A minibinder for a Flavobacteriia single-stranded DNA-binding protein

The target was single-stranded DNA-binding protein from Flavobacteriia.

Target sequence: MNGTLNKVILIGRMGDVVKLTYFSEGNCIGQFPLATDDEYTNRATNERISSTEWHTVIVRNKLAELVEKYTHKGDLIYVEGRIKTRKWQTEDGVMRQTTEIHASDVTFLPNPKRDGQPKPALKTAESKAPEPPVSTEPPF

Starting binder sequence: HRYVLLRRRLRSRDYRGRGRRLARRFYRRLGERKRSFRAFSRNGRDFFIEIEVEEEEADEILEEMEDIVLDFWSEYSQ

The predicted pose of the binder on its target:
């Protein structure tokens, strides 16, 4: 027991799909960027000012697989975890620091952009894919 | 125990040459100290790294492997 608390809670949008690397079956690590926005109005100009903070989110194991499986670029996601600053060296020997959110839990949230579209009538010819995937590769 | 480190599908040729760079990072950090280090591709798209580790080293090695991947992503990502 150390008497301190390290807890981060964010709701934001994914800036890209999660990158995944497997070490063995069931052991993997993933990373994705998460954007959170602040807006305020400049009272002198009556102008809306928007500021985006980017977070590097790290997910592991089952959590990483769930994020990869159920999310897309731009999706709204709830993330809970801890901040860690990792010191590391580039290949050229330069020291760098990266601050990361190591997630302990995520929740996939409704996406108003996708969920707000009018619901089409029942489509009985589900044998037809809308179009072949434009990509020639799966996401991994 | 053995760890199969990277099962990465290379989406397009040479654009995804990052798999070899990652394998080189692993070799420098871990492979020089281990007898059983292999890096290979099975289907031209997936890249794999295998290292044999002792059971008592497993947790430390996994943590080190995670750090190597995170360092790599920090350096070569966006």
């Amino acid at each position: 027991m150390n008497g301190t608390l390290n807890k981060v809670i964010l709701i934001g949008r994914m800036g890209d799909v999660v990158k995944l690397t497997y070490f063995s079956e069931g052991n993997c690590i993933g990373q994705f960027p998460l954007a959170t926005d602040d807006e305020y109005t400049n009272r002198a100009t009556n102008e809306r000012i928007s500021s985006t903070e980017w977070h590097t989110v790290i997910v592991r194991n089952k959590l990483a697989e769930l994020v990869e499986k159920y999310t897309h670029k731009g999706d709204l996601i709830y993330v809970e975890g801890r901040i860690k600053t990792r010191k590391w060296q580039t290949e050229d020997g330069v020291m760098r620091q990266t601050t990361e959110i190591h997630a302990s839990d995520v929740t996939f949230l409704p996406n108003p952009k996708r969920d707000g579209q009018p619901k089409p009538a029942l489509k009985t010819a589900e044998s037809k894919a809308p179009e072949p995937p434009v990509s020639t590769e799966p996401p991994f | 125990h053995r760890y199969v480190l990277l099962r990465r599908r290379l989406r397009s040729r040479d654009y995804r040459g990052r798999g070899r760079r990652l394998a080189r990072r692993f070799y420098r950090r871990l492979g020089e100290r281990k007898r059983s280090f292999r890096a290979f591709s099975r289907n031209g798209r997936d890249f794999f790294i295998e290292i044999e580790v002792e059971e008592e080293e497993a947790d430390e090695i996994l943590e080190e492997m995670e750090d190597i991947v995170l360092d790599f992503w920090s350096e070569y990502s966006q």

All structures and outcomes here were computed predictions, and none was checked by experiment.

In the first round, the binder swaps Arg11→Asn/Trp73→Leu/Ser74→Asn gave a predicted loss of affinity relative to the starting design. Trp73, on the binder's second helix, had lain across target Lys19, Leu20, Thr21, Ile29, Gly30 and Gln31, whereas the smaller leucine reached only Lys19 and Gln31. Next to it, Asn74 traded serine's hydrogen bond to target Arg86 for bonds to Gln31 and Thr98. Position 11, on the first strand, made no lasting contact. Losing the broad indole ring was the likeliest cause, though this round did not isolate it.

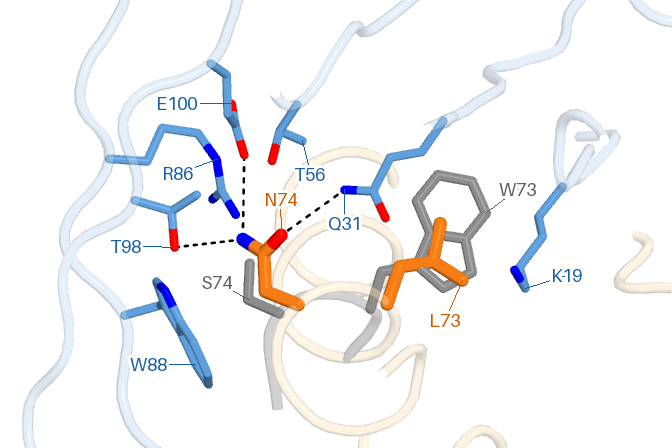
Ser74→Asn and Trp73→Leu, with old side chains in gray, new ones in orange, and target residues including Lys19, Gln31, Arg86 and Thr98 in blue. Throughout, dashed lines are the polar contacts of just the one model drawn; the text counts only contacts that most of the models share.

Under Arg7→Pro/Trp73→Leu/Ser74→Arg, predicted affinity fell far below that of the running best, still the starting design. The binder could no longer be placed reliably, so its new contacts were unknown. Besides removing the indole, these swaps may have distorted the first strand with a proline and crowded target Arg86 with another positive charge.

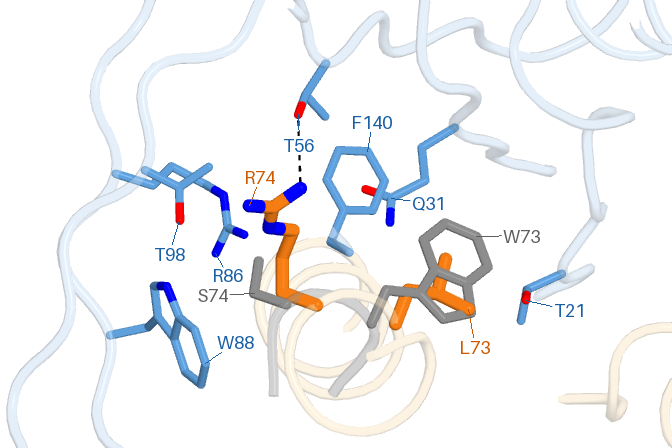
Ser74→Arg and Trp73→Leu, with target Thr21, Gln31, Arg86 and Trp88.

Modeling suggested that Arg25→Asn/Asp71→Ile/Trp73→Ile greatly loosened binding, and the pose was again uncertain. Binder Asp71 had formed a salt bridge with target Arg86, which isoleucine cannot do, while Arg25, on the first helix, had only grazed target Gln89, Thr90 and Glu91. Giving up both the salt bridge and the tryptophan plausibly did the damage.

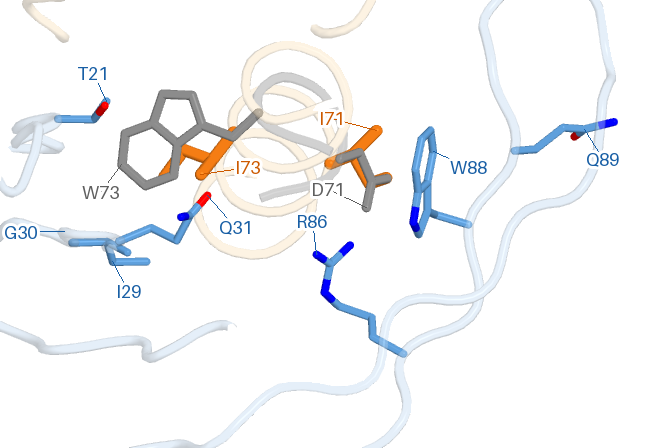
Trp73→Ile and Asp71→Ile, with target Ile29, Gln31, Arg86 and Trp88.

For Glu75→Ser/Ser77→Asn, the predicted outcome was little change in affinity, and the running best stood. Near the binder's C-terminus, Ser75 still touched target Trp88 but gave up glutamate's contacts with Thr90 and the Glu91 backbone. Asn77 hydrogen-bonded to target Gln31 instead of Lys19. As the binder shifted, its Ser74 gained a bond to target Thr98 and its Tyr76 lost one to Glu91, so gains and losses may have canceled.

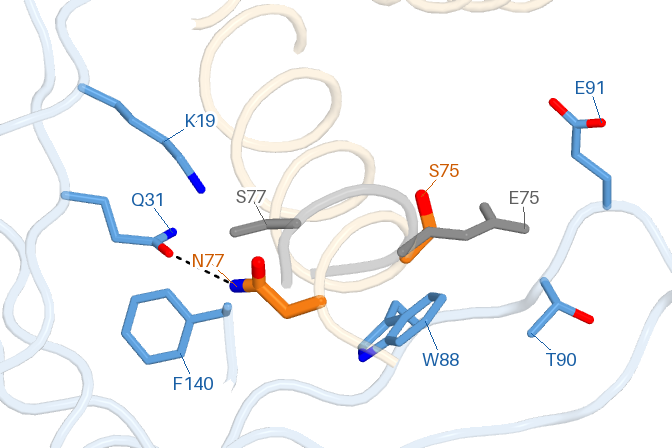
Glu75→Ser and Ser77→Asn, with target Lys19, Gln31, Trp88 and Glu91.

Under Trp73→Thr alone, computed affinity dropped steeply. Of the target surface that tryptophan had covered, threonine touched only Gln31, and binder Ser77 lost its hydrogen bond to target Lys19 as the pose shifted. This swap isolated position 73: a short, branched side chain apparently could not replace a flat ring spanning the target's strands.

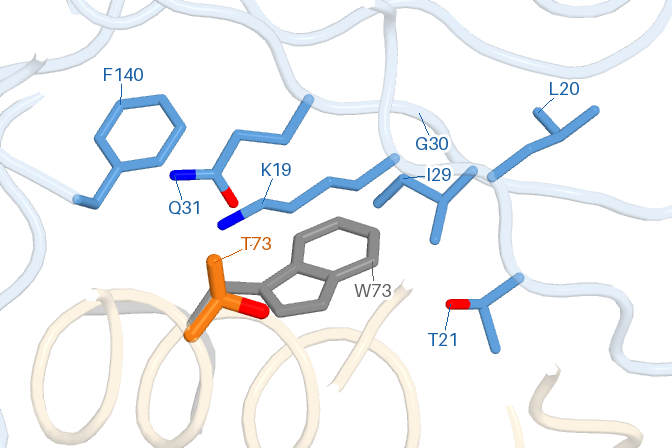
Trp73→Thr, with target Lys19, Leu20, Thr21, Ile29, Gly30 and Gln31.

The model indicated that Leu62→Pro/Val69→Ala/Ser74→Lys bound far more loosely than the running best, with no dependable pose. All three swaps lay in the second helix. Leu62 had made no stable target contact, but proline could have kinked the helix. Alanine shortened a side chain that had rested on target Thr21 and Phe23, and lysine may have repelled target Arg86, the serine's former partner.

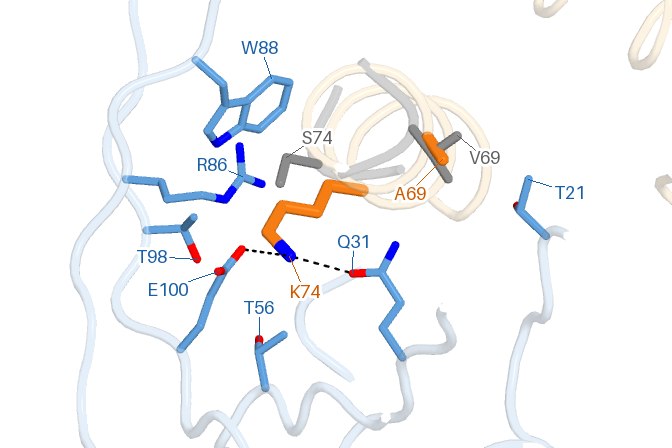
Ser74→Lys and Val69→Ala, with target Thr21, Arg86 and Trp88.

For Val69→Gln, the prediction was a loss of affinity. Glutamine gained a hydrogen bond to target Thr21 but lost valine's contact with Phe23, and binder Ser77 let go of target Lys19. The new polar bond seemed poor compensation for nonpolar packing against an aromatic ring.

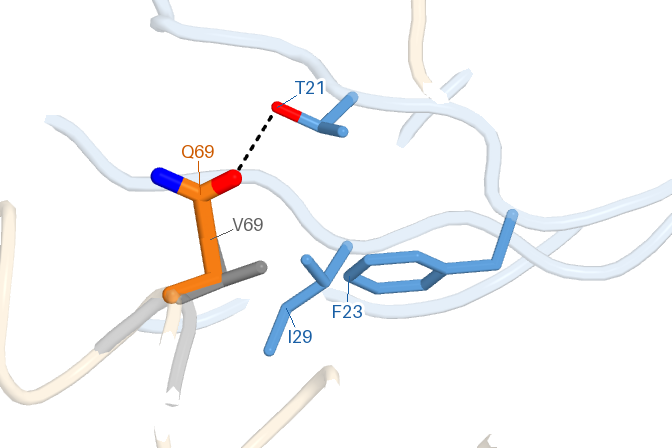
Val69→Gln, with target Thr21, Phe23 and Ile29.

Under Leu6→Phe/Arg11→Phe/Arg45→Pro, predicted affinity hardly moved, and the swaps were not kept. Position 6, on the first strand, merely brushed target Tyr22 before and after. Position 11 and the third strand's position 45 made no lasting target contact in either form, which probably explained why such drastic changes mattered so little.

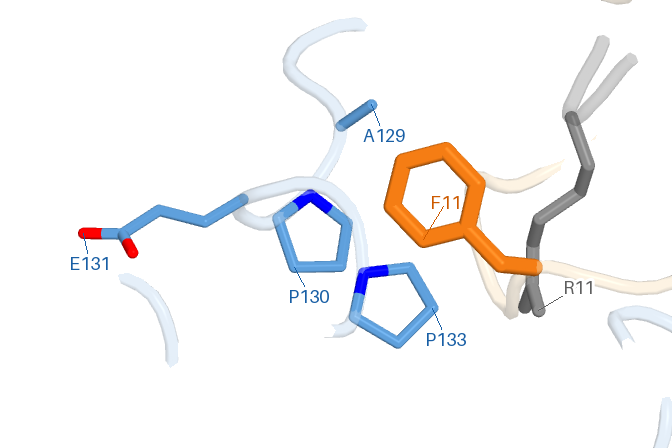
Arg11→Phe, with target Ala129, Pro130, Glu131 and Pro133.

The modeled complex suggested that Leu5→Ala/Arg9→Asn/Arg25→His left binding about the same, so the starting design remained the running best. On the first strand, Asn9 came to lie against target Tyr22, while Ala5 lost leucine's faint contact with Phe23. His25 only skimmed target Glu91. These looked like minor exchanges at the rim of the interface.

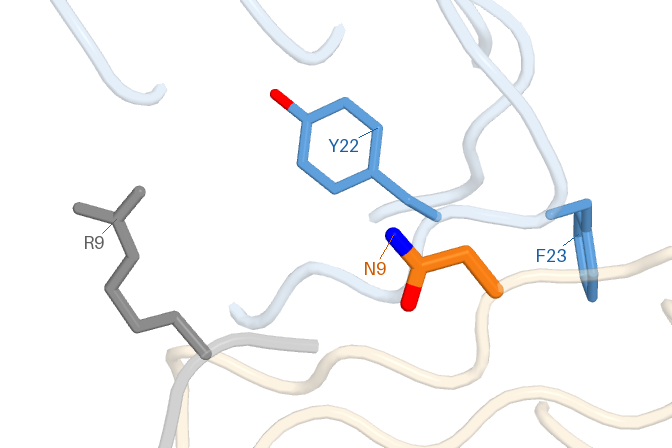
Arg9→Asn, with target Tyr22 and Phe23.

For Arg24→Phe/Leu62→Phe/Tyr76→Asn, the computed outcome was lower affinity. Target Glu91 lost a salt bridge from Arg24, on the binder's first helix, and a hydrogen bond from Tyr76, on its second, and neither replacement engaged the target. Binder Ser77 also lost its bond to target Lys19. Yet binder Phe62 settled against target Phe23 and Asn27, binder Arg25 took up a salt bridge with Glu91, and binder Arg9 paired backbones with target Tyr22. Such mixed changes did not single out a cause.

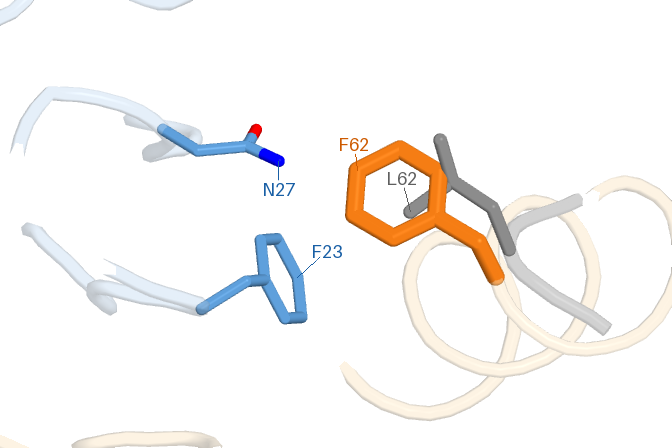
Leu62→Phe, with target Phe23 and Asn27.

Under Leu70→Tyr, predicted affinity fell sharply, and no trustworthy pose emerged. This second-helix leucine had nestled among target Ile29, Ile58 and Arg86, with its backbone hydrogen-bonded to the arginine. The site probably had no room for a longer, rigid ring with a polar tip.

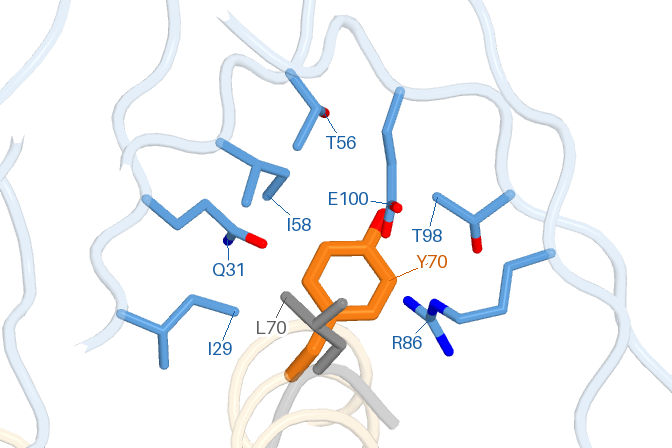
Leu70→Tyr overlaid on the earlier pose, with target Ile29, Ile58 and Arg86.

The modeled complex suggested that Arg7→Glu tightened binding, and this variant became the running best. On the first strand, arginine had only grazed target Tyr22, whereas glutamate hydrogen-bonded to Thr21 in a shifted pose. A carboxylate is a good hydrogen-bond acceptor, and this foothold may have outweighed the lost bond between binder Ser77 and target Lys19.

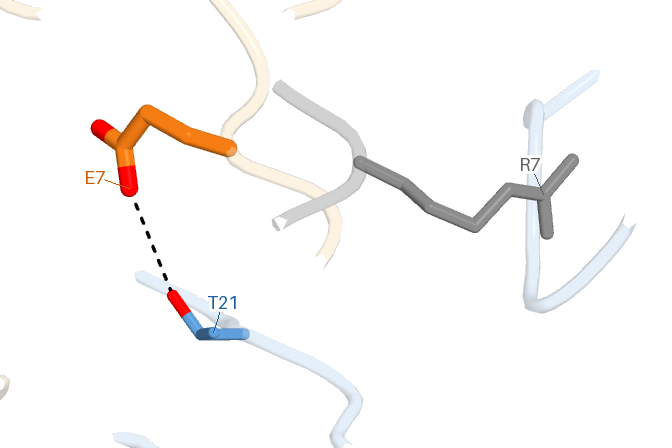
Arg7→Glu, with target Thr21.

For Arg8→Ala/Asp14→Gln/Tyr15→Pro, added on top of Glu7, the predicted outcome was a gain of affinity, and all three were carried forward. Ala8 sat against target Phe23, where arginine had made no lasting contact, while loop positions 14 and 15 stayed unengaged. Binder Glu7 and Arg9 now formed backbone-to-backbone hydrogen bonds with target Ser24 and Tyr22, respectively, as neighboring strands do in a sheet. The small alanine may have let the strand draw closer, although its effect was not separated from the loop swaps.

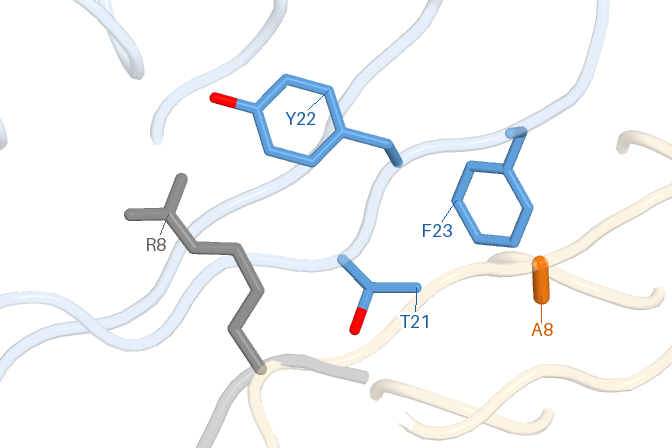
Arg8→Ala, with target Thr21, Tyr22 and Phe23.

Under Ser74→Asn/Tyr76→His, computed affinity rose, giving a new running best. In place of serine's bond to target Arg86, Asn74 hydrogen-bonded to Gln31, Thr98 and Glu100 while staying against Trp88. Target Glu91 lost its bonds to binder positions 76 and 24, and binder Leu70 lost its backbone bond to Arg86. An amide, which both donates and accepts hydrogen bonds, plausibly suited this polar patch. Asn74 was never tried alone, however, and in the first round any benefit may have been masked by the loss of Trp73.

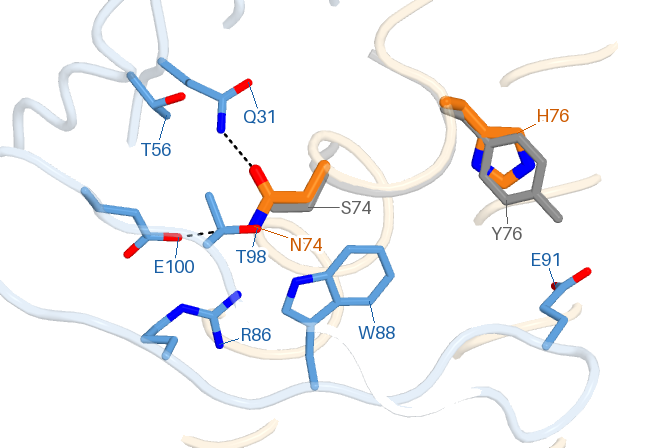
Ser74→Asn and Tyr76→His, with target Gln31, Arg86, Glu91, Thr98 and Glu100.

Modeling suggested that Val4→Arg/Arg11→Leu/Arg18→Leu made little difference to binding, and the running best was retained. Binder Arg4 and Arg13 gained salt bridges to target Glu25 and Glu68, respectively, and Leu11 leaned on target Tyr22 and Glu68. In the first helix, position 18 stayed unengaged and Arg25 lost a bond to the backbone of target Gln89. The added contacts brought no clear benefit, perhaps because surface salt bridges compete with water.

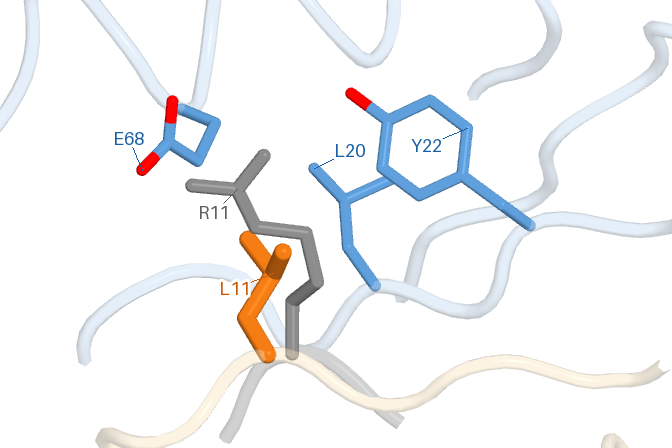
Arg11→Leu, with target Leu20, Tyr22 and Glu68.

For Met65→Gly/Leu70→Trp/Glu75→Ile, the prediction was a large loss of affinity, with the binder's placement unresolved. Glycine removed a side chain that had touched target Phe23 and may have destabilized the second helix. Isoleucine lacked the carboxylate for glutamate's bond to the backbone of target Glu91. The result also fitted the earlier sign that position 70 tolerated bulky rings poorly.

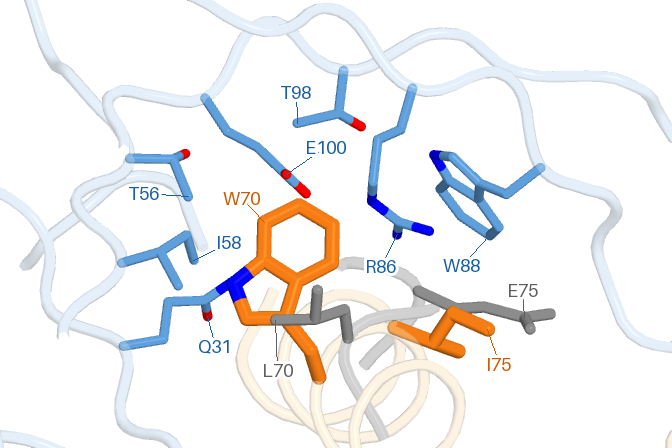
Leu70→Trp and Glu75→Ile overlaid on the earlier pose, with target Ile58, Arg86 and Trp88.

Under Arg9→Tyr, predicted affinity moved far downward. Tyrosine kept the backbone bond to target Tyr22 but no longer packed against that residue. In the shifted pose, binder Glu7 lost one of its bonds to target Ser24, and binder Glu75 came close to the like charge of target Glu91. These costs may have outweighed new packing, such as binder Glu66 against target Ile29. Asparagine had been tolerated at position 9 in an earlier combination, so the trouble may have been tyrosine's shape rather than the lost charge.

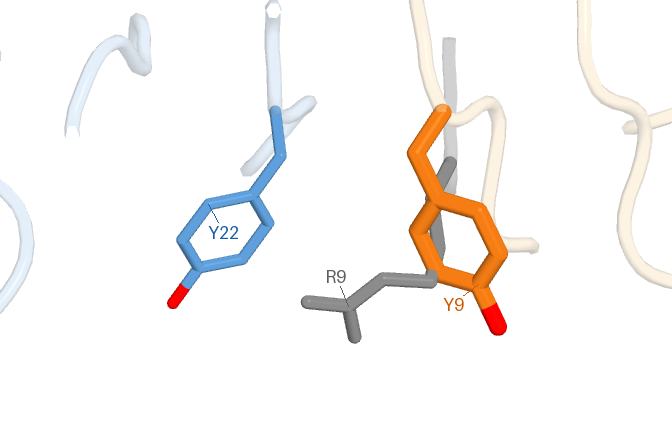
Arg9→Tyr, with target Tyr22.

The best design overall carried Arg7→Glu/Arg8→Ala/Asp14→Gln/Tyr15→Pro/Ser74→Asn/Tyr76→His. It had a confidently modeled interface and was predicted to bind far better than the starting design.

Final binder sequence: HRYVLLEARLRSRQPRGRGRRLARRFYRRLGERKRSFRAFSRNGRDFFIEIEVEEEEADEILEEMEDIVLDFWNEHSQ

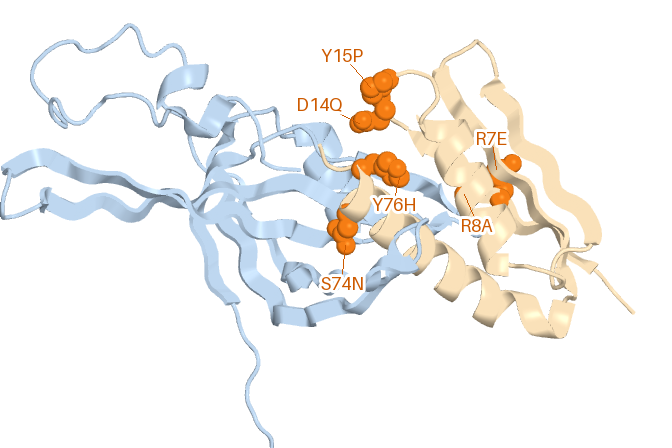
The whole final complex, with the target in pale blue, the binder in pale orange, and side chains that differ from the start as orange spheres.

Against this target, the predictions favored a helix laid across the target's strands, with a broad tryptophan ring at binder position 73, a compact leucine at 70 against target Ile29 and Ile58, and nonpolar side chains at 62, 65 and 69 around target Phe23. Single swaps supported the choices at 69, 70 and 73. In the best design, acidic binder residues met the target's arginines, Glu66 with Arg60 and both Asp67 and Asp71 with Arg86. An amide at binder position 74 linked target Gln31, Thr98 and Glu100, and binder Glu75 rested on target Trp88 and Thr90.

The predictions also favored a first strand that paired with the backbone of target Tyr22 and Ser24, with glutamate at binder position 7, a small alanine at 8 and arginine retained at 9. They disfavored smaller residues at 73, bulky aromatics at 70, polar glutamine at 69 and tyrosine at 9. Positive charges at 74 and proline or glycine within the second helix also looked unfavorable, though only in combination with other swaps, and extra contacts at the rim did not reliably raise predicted affinity.